Design review of a minibinder against a bacterial DUF1492 domain-containing protein

The binder covers a helical surface of a bacterial DUF1492 domain-containing protein, where leucine and isoleucine side chains lie beside a row of aspartates. All effects on binding described here, like the structures themselves, are computed predictions and not laboratory measurements.

Target sequence: MASAKVLYNLEKTMNTYKELKKKLEMLSMSIIKIRPMDGNNNSKITILDKLLEMDDMLDGLDEKEEMLLRLVYLEGTTFEKASSTIGVSRATAFRMRDRAATKIYEMKGRIYVSMPGCV

Starting binder, 91 residues: DEDEEELERIKREAKKVKKKAEKSGKRKVPFSSLRNLFDVVEAVYLDVWEALKRGDDDDDKIELRALIKMLRRVLRELIRRLRRYMRRRRQ

A model of the two together, with the target as the first chain:
């Protein structure tokens, strides 16, 4: 079982993704209409860049793990329904969530660990 | 049939926009051209994501995931270039 700290990080990560996507949709359909002197200009581009970075992180997961997280946390599907959709038992889906959460936690730790001062 | 044709169109468009982005990096391009390129790449990126969600075949999924990763890197580079233009106009 993943620790409470690891699972909390998963929830925060997925909620951040969801909120950023919502913000991007609210700011405008066209990123290109942003004027250089407008503060919204940098916000839209920064939000999109962050979403792309988070998508890179999710791509580091197994295909079914990624789909599970997207169904449950981004689309709001129950674990029961999501497990059926990806073709695994409910128990396996929880195990997959724990593995995905651990991988995401390690990816964030790897970013910090790969900085100077680590072997 | 119709889904298969759409899949092949999306793959073709992804490779095309990658090439356009690479060519645009070899010379200075106007802001409006860079903006239009970004819009096209973003639209194709979203189309590839939708194709991945609908895909059944494992080989197609592998290819689509590779295209997604490639297009994401292209988009991030285009964002960096757009930010450079916006910084210069501020001065």
């Amino acid at each position: 079982m993943a620790s409470a700290k690891v699972l909390y990080n998963l929830e925060k990560t997925m909620n951040t993704y969801k909120e950023l996507k919502k913000k991007l949709e609210m700011l405008s359909m066209s990123i290109i209409k942003i004027r250089p002197m407008d503060g919204n200009n940098n916000s839209k581009i920064t939000i999109l860049d962050k979403l792309l970075e988070m998508d890179d992180m999710l791509d580091g997961l197994d295909e079914k793990e990624e789909m599970l997280l997207r169904l449950v946390y981004l689309e709001g599907t129950t674990f029961e329904k999501a497990s059926s959709t990806i073709g695994v038992s409910r128990a396996t889906a929880f195990r997959m969530r724990d593995r995905a959460a651990t991988k995401i936690y390690e990816m964030k730790g790897r970013i910090y660990v790969s900085m100077p001062g680590c072997v | 049939d119709e889904d298969e044709e759409e899949l092949e169109r999306i793959k073709r468009e992804a490779k095309k926009v990658k090439k356009k982005a690479e060519k645009s990096g070899k010379r200075k391009v106007p802001f409006s051209s860079l903006r239009n390129l970004f819009d096209v790449v973003e639209a194709v990126y979203l189309d590839v994501w939708e194709a991945l969600k609908r895909g059944d075949d494992d080989d197609d999924k592998i290819e689509l995931r590779a295209l997604i990763k490639m297009l994401r890197r292209v988009l991030r580079e285009l964002i960096r270039r757009l930010r450079r233009y916006m910084r210069r106009r501020r001065q």

At the start, binder Phe38, Tyr45, Leu75 and Ile79, on helices 2 and 3, cover the target's Ile45, Leu48 and Leu52, while helix 3 arginines pair with the aspartates. Every mutation is in the binder, and each design is made from and compared with the current lead, the best so far.

The first design changes lysine 69 to glutamine and arginine 90 to phenylalanine, both in helix 3, and ranks lower. The original side chains rest against target Asp59 and Met37, respectively. The variant cannot be placed reliably, and the two effects cannot be separated.

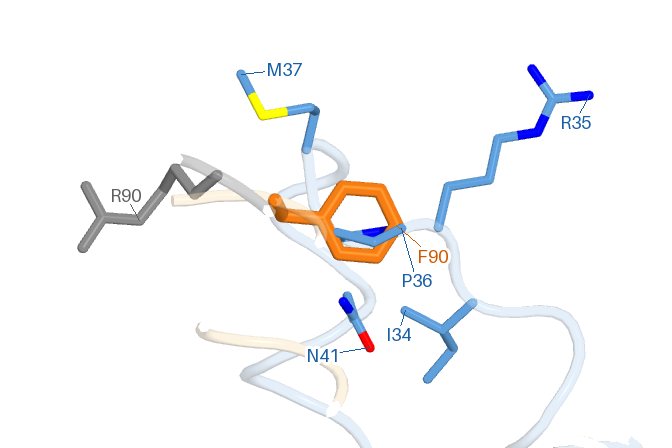
Arginine 90 (gray) to phenylalanine (orange), with target Ile34, Met37 and Asn41 in blue. The close-ups each come from a single predicted structure, whose polar contacts are dashed; the text follows the consensus of the predictions, so the two can differ.

Mutating lysine 53 to phenylalanine in helix 2 and lysine 61 to arginine in helix 3 improves predicted binding, and both are kept. Neither lysine has a lasting contact. Now Phe53 lies against target Met67, Arg70, Leu71 and Glu75, and Arg61 grazes target Thr85. The binder shifts, gaining salt bridges to target Lys44 and Asp59. The ring's packing may help, though neither mutation is tried alone.

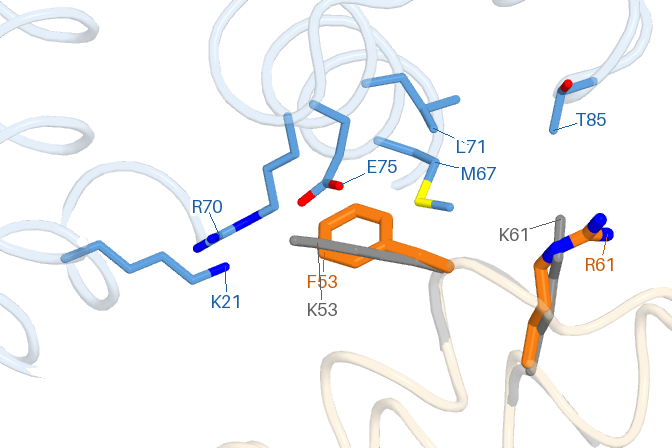
Lysine 53 to phenylalanine and lysine 61 to arginine, with target Met67, Arg70, Leu71, Glu75 and Thr85.

Methionine 86 to glutamine, late in helix 3, is favored by the calculation and joins the current lead. Both side chains brush target Asn42 and Ile45, and glutamine also reaches Asn41. An amide plausibly suits this polar edge.

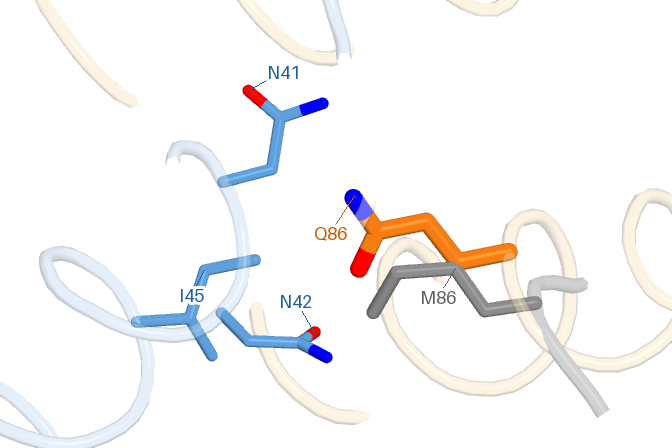
Methionine 86 to glutamine, beside target Asn41, Asn42 and Ile45.

With arginine 72 to phenylalanine and arginine 76 to asparagine, predicted binding is greatly reduced. Both helix 3 arginines lie across target Leu52 and form salt bridges with its Asp56. The variant has no dependable placement, perhaps because both pairings go at once.

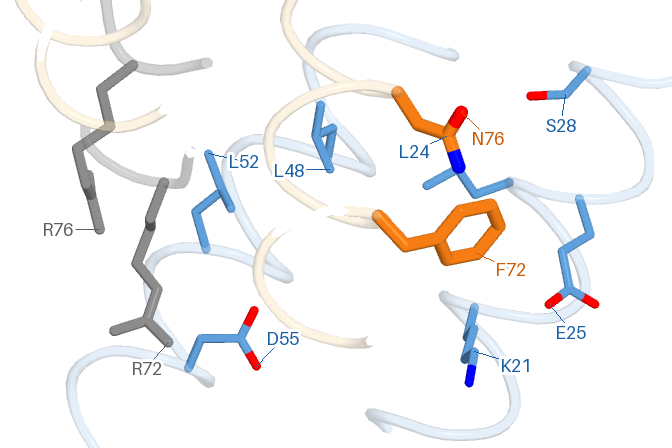
Arginine 72 to phenylalanine and arginine 76 to asparagine, with target Leu24, Leu48, Leu52 and Asp55.

Arginine 83 to tryptophan, in helix 3, ranks far lower. Arginine contacts target Ile45 and pairs with Asp49, whereas tryptophan only leans on that aspartate and cannot complement its charge. The binder also shifts, losing helix 2 contacts with target Lys44 and Leu24.

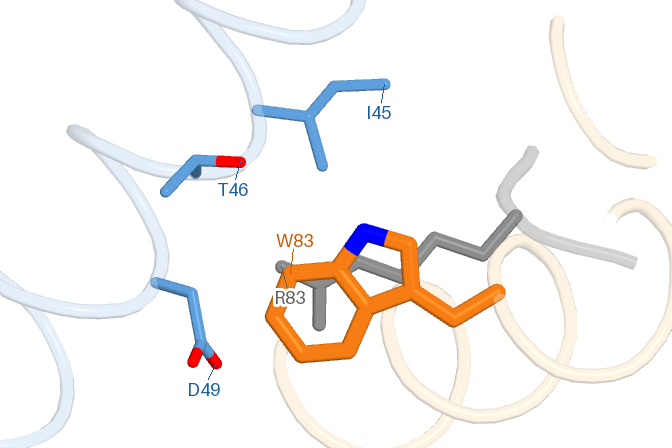
Arginine 83 to tryptophan, near target Ile45, Thr46 and Asp49.

A design combining phenylalanine 38 to tyrosine with isoleucine 79 to phenylalanine is far inferior by the score. In the current lead, Phe38 meets target Lys44 and Leu48, and Ile79 meets target Ile45, Leu48 and Asp49. Extra bulk or a hydroxyl may fit poorly here, but the new arrangement is too uncertain to tell.

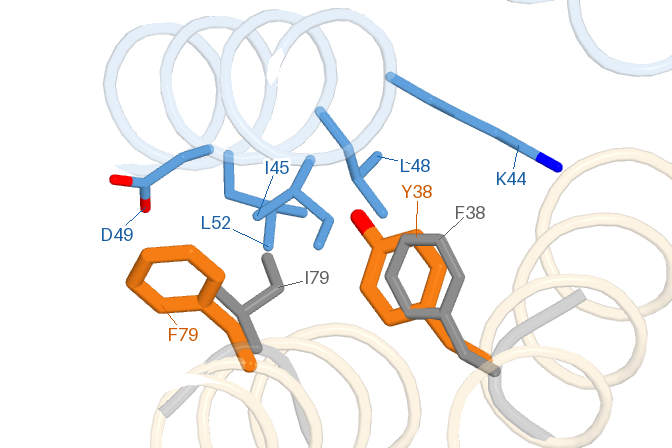
Phenylalanine 38 to tyrosine and isoleucine 79 to phenylalanine, with target Lys44, Ile45, Leu48 and Asp49.

Changing the binder's leucine 52 to glutamine, in helix 2, sharply reduces predicted binding. The leucine sits against target Met67, and the variant yields no trustworthy complex. A polar group may spoil that hydrophobic contact or the binder's own packing.

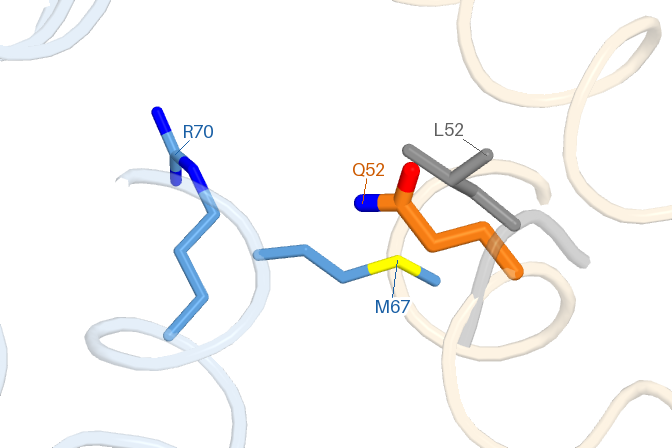
Binder leucine 52 to glutamine, with target Met67 and Arg70.

Glutamine 86 to arginine is disfavored. Light contacts at the polar edge give way to a hydrogen bond with the backbone of target Asp38, while binder Leu52 leaves target Met67. These changes do not clearly explain the result.

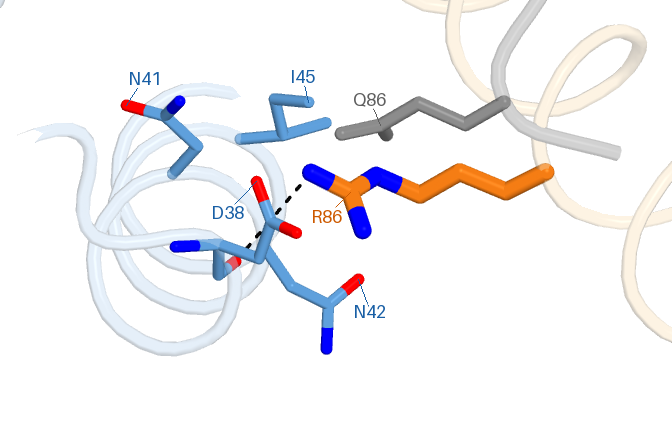
Glutamine 86 to arginine, near target Asp38, Asn41, Asn42 and Ile45.

With arginine 76 to serine alone, the design is predicted to bind much more weakly. Arginine lies along target Leu52, hydrogen bonds to its backbone and pairs with target Asp56. Serine is probably too short to reach either, though the variant's placement is unresolved.

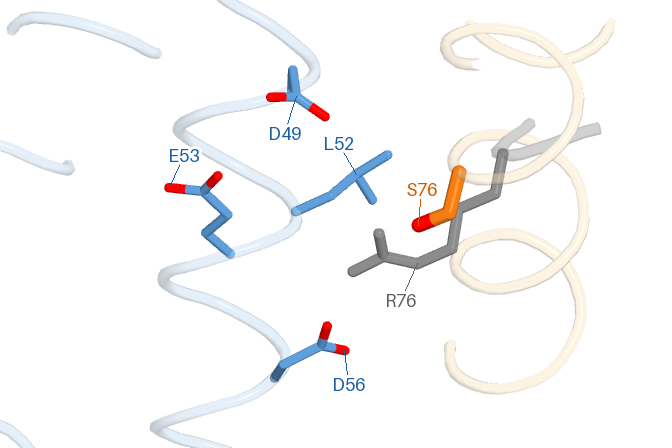
Arginine 76 to serine, with target Asp49, Leu52, Glu53 and Asp56.

Tryptophan 49 to glutamine, in helix 2, ranks higher and is carried forward. Tryptophan rests on target Arg70, whereas glutamine hydrogen bonds to target Tyr17, Lys21 and Asp55. An amide both donates and accepts hydrogen bonds, which seems to outweigh the packing lost elsewhere against target Met67 and Leu71.

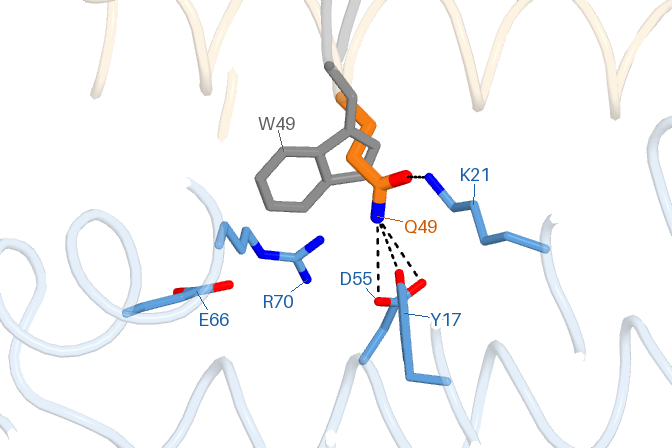
Tryptophan 49 to glutamine, among target Tyr17, Lys21, Asp55 and Arg70.

The calculation strongly disfavors tyrosine 45 to methionine together with arginine 76 to glutamate. Tyrosine covers target Leu52 and hydrogen bonds to target Asp55 in the current lead. Methionine lacks the hydroxyl, and glutamate might repel the arginine's former partner, target Asp56. No reliable structure is available to support either explanation.

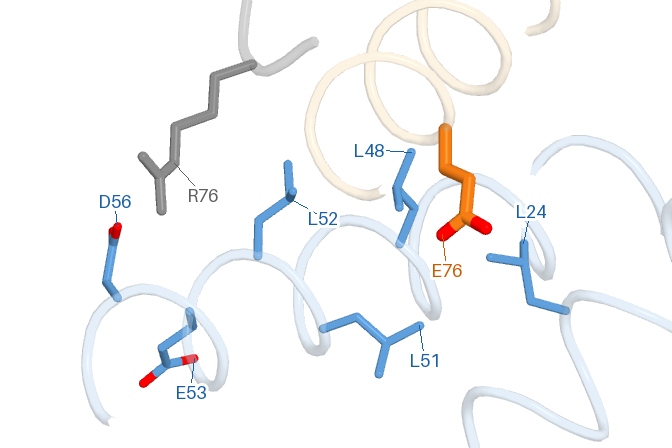
Arginine 76 to glutamate, with target Leu52, Glu53 and Asp56.

Phenylalanine 53 to aspartate ranks much lower. The ring lies on target Arg70, but aspartate finds no lasting partner, despite a charge opposite to arginine's. Binder Gln49 also loses its bond to target Tyr17, and new helix 3 contacts do not compensate. Nonpolar surface appears to matter here.

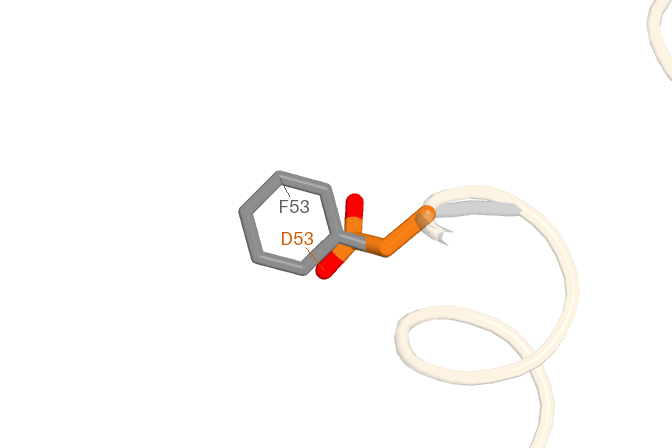
Phenylalanine 53 to aspartate, with no target residue near enough to draw.

Predicted binding is improved by glutamate 42 to lysine, in helix 2, with arginine 76 to glutamine, and this design becomes the current lead. Lys42 keeps the packing on target Leu24 and Leu48 and adds a hydrogen bond to target Ser28, although a salt bridge with target Lys44 becomes a meeting of like charges. Gln76 still covers target Leu52 and hydrogen bonds to Asp56, suggesting that reach and a donor matter more there than charge. Neither mutation can take sole credit.

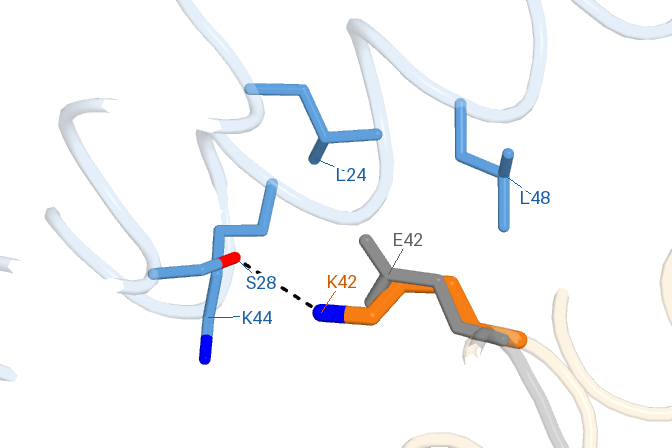
Glutamate 42 to lysine, with target Leu24, Ser28, Lys44 and Leu48.

Aspartate 39 to glutamate, in helix 2, leaves predicted binding essentially unchanged and is not kept. Either acid forms a salt bridge with target Lys44.

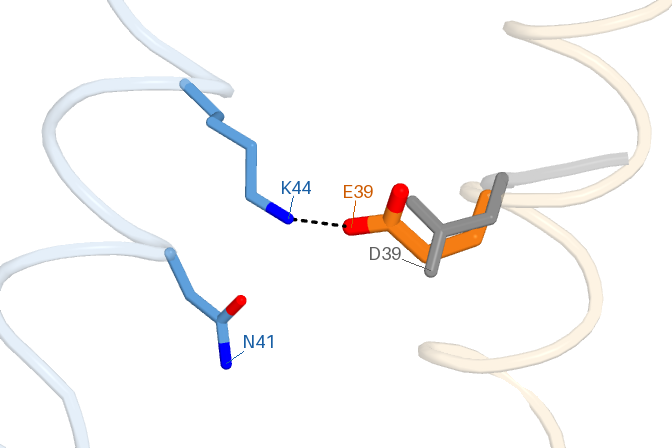
Aspartate 39 to glutamate, beside target Asn41 and Lys44.

Glutamine 86 to phenylalanine is far inferior by the score. Glutamine only skims target Asn42 and Ile45, while the ring settles on Ile45. Added packing does not explain the drop; a large hydrophobic group may simply suit this polar edge badly.

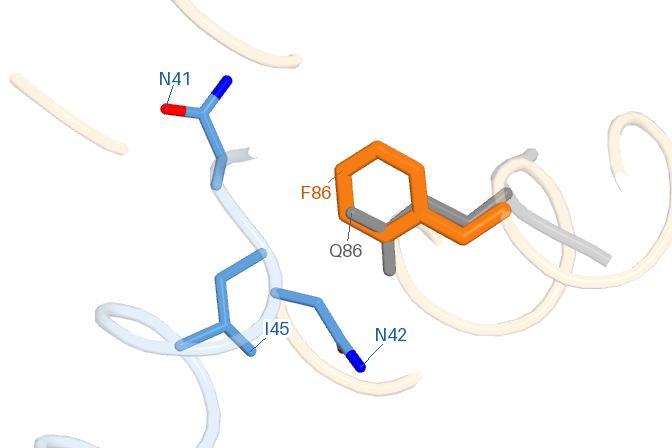
Glutamine 86 to phenylalanine, near target Asn41, Asn42 and Ile45.

Aspartate 39 to proline with isoleucine 79 to methionine greatly reduces predicted binding. The aspartate pairs with target Lys44, and the isoleucine fits against target Ile45 and Asp49. Proline removes the charge and can distort a helix, and methionine is more flexible than isoleucine. Either may contribute, and the variant's position is uncertain.

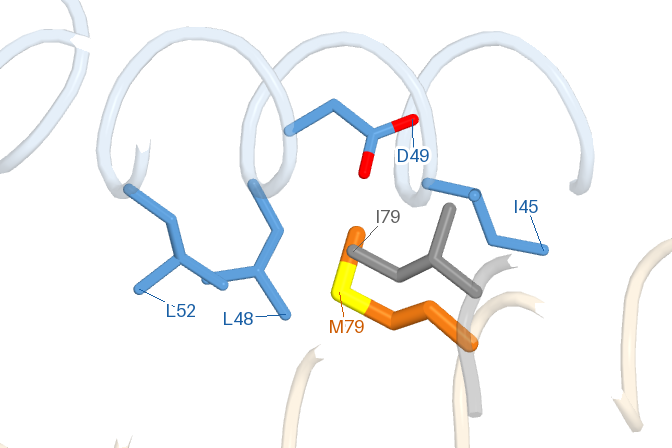
Isoleucine 79 to methionine, with target Ile45, Leu48, Asp49 and Leu52.

Exchanging lysine 69 to arginine and arginine 72 to lysine ranks far lower. Position 69 trades its salt bridge with target Asp59 for glancing contact with Asp59 and Glu63. Lys72 keeps the bridges to target Asp56 and Asp59 but no longer lies against Asp55. Net charge is conserved, so side chain geometry probably matters.

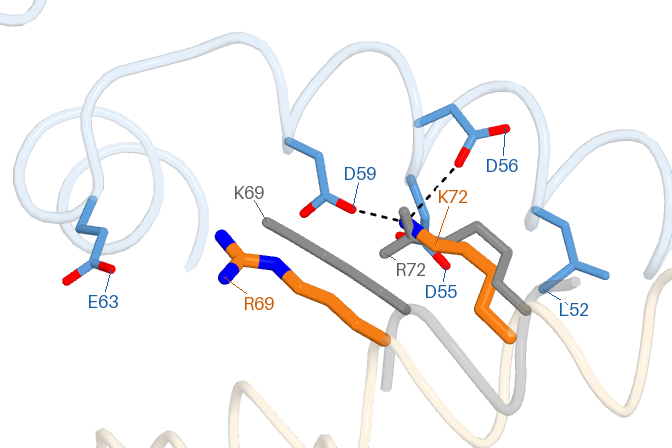
Lysine 69 to arginine and arginine 72 to lysine, with target Asp55, Asp56, Asp59 and Glu63.

Phenylalanine 53 to leucine with glutamine 86 to arginine ranks about level, and the current lead stays. Leucine retains contact with target Arg70 and exchanges Glu66 for Glu75, while Arg86 turns a light touch on target Asn42 into packing and a hydrogen bond. Opposing effects could be cancelling.

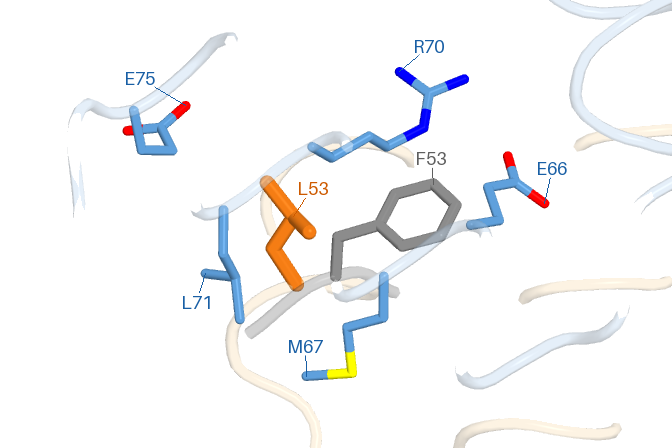
Phenylalanine 53 to leucine, near target Glu66, Arg70 and Glu75.

With lysine 20 to phenylalanine in helix 1 and leucine 46 to phenylalanine in helix 2, predicted binding is about unchanged, and neither is kept. Position 20 makes no consistent target contact either way. Leu46 grazes target Lys21 and Leu24, while Phe46 presses on both and on target Leu48. Binder Gln49 loses its bond to that lysine, possibly offsetting the gain.

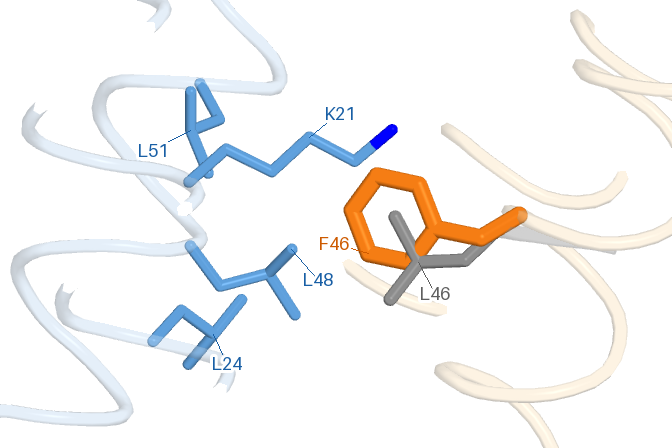
Leucine 46 to phenylalanine, with target Lys21, Leu24 and Leu48.

The best design overall is the current lead, carrying Lys42, Gln49, Phe53, Arg61, Gln76 and Gln86. It ranks far higher than the start, and its interface is predicted with confidence.

Final sequence: DEDEEELERIKREAKKVKKKAEKSGKRKVPFSSLRNLFDVVKAVYLDVQEALFRGDDDDDRIELRALIKMLRRVLQELIRRLRRYQRRRRQ

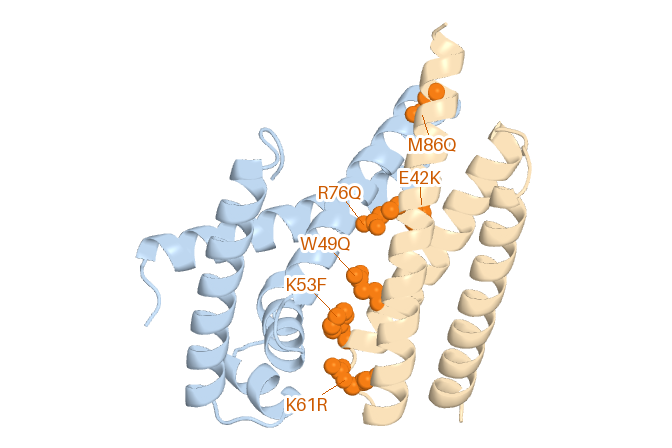
The final complex, with the target pale blue, the binder pale orange and side chains that differ from the start as orange spheres.

The predictions favor a hydrophobic center, with binder Phe38, Tyr45, Leu75, Ile79 and Leu82 over target Ile45, Leu48 and Leu52. Alongside it, basic binder residues Arg65, Lys69, Arg72 and Arg83 meet the target's acidic Asp49, Asp56, Asp59 and Glu66. Elsewhere on the binder, the calculation prefers neutral amides at 49 and 86, a nonpolar side chain at 53, and a long hydrogen bond donor at 76. It accepts either acid at 39, and lysine at 42 when paired with glutamine at 76.

It disfavors aromatic rings at binder positions 83 and 86, glutamine at 52, aspartate at 53 and serine at 76. On the less direct evidence of paired mutations, it also argues against enlarging 38 and 79 together or swapping the lysine and arginine at 69 and 72.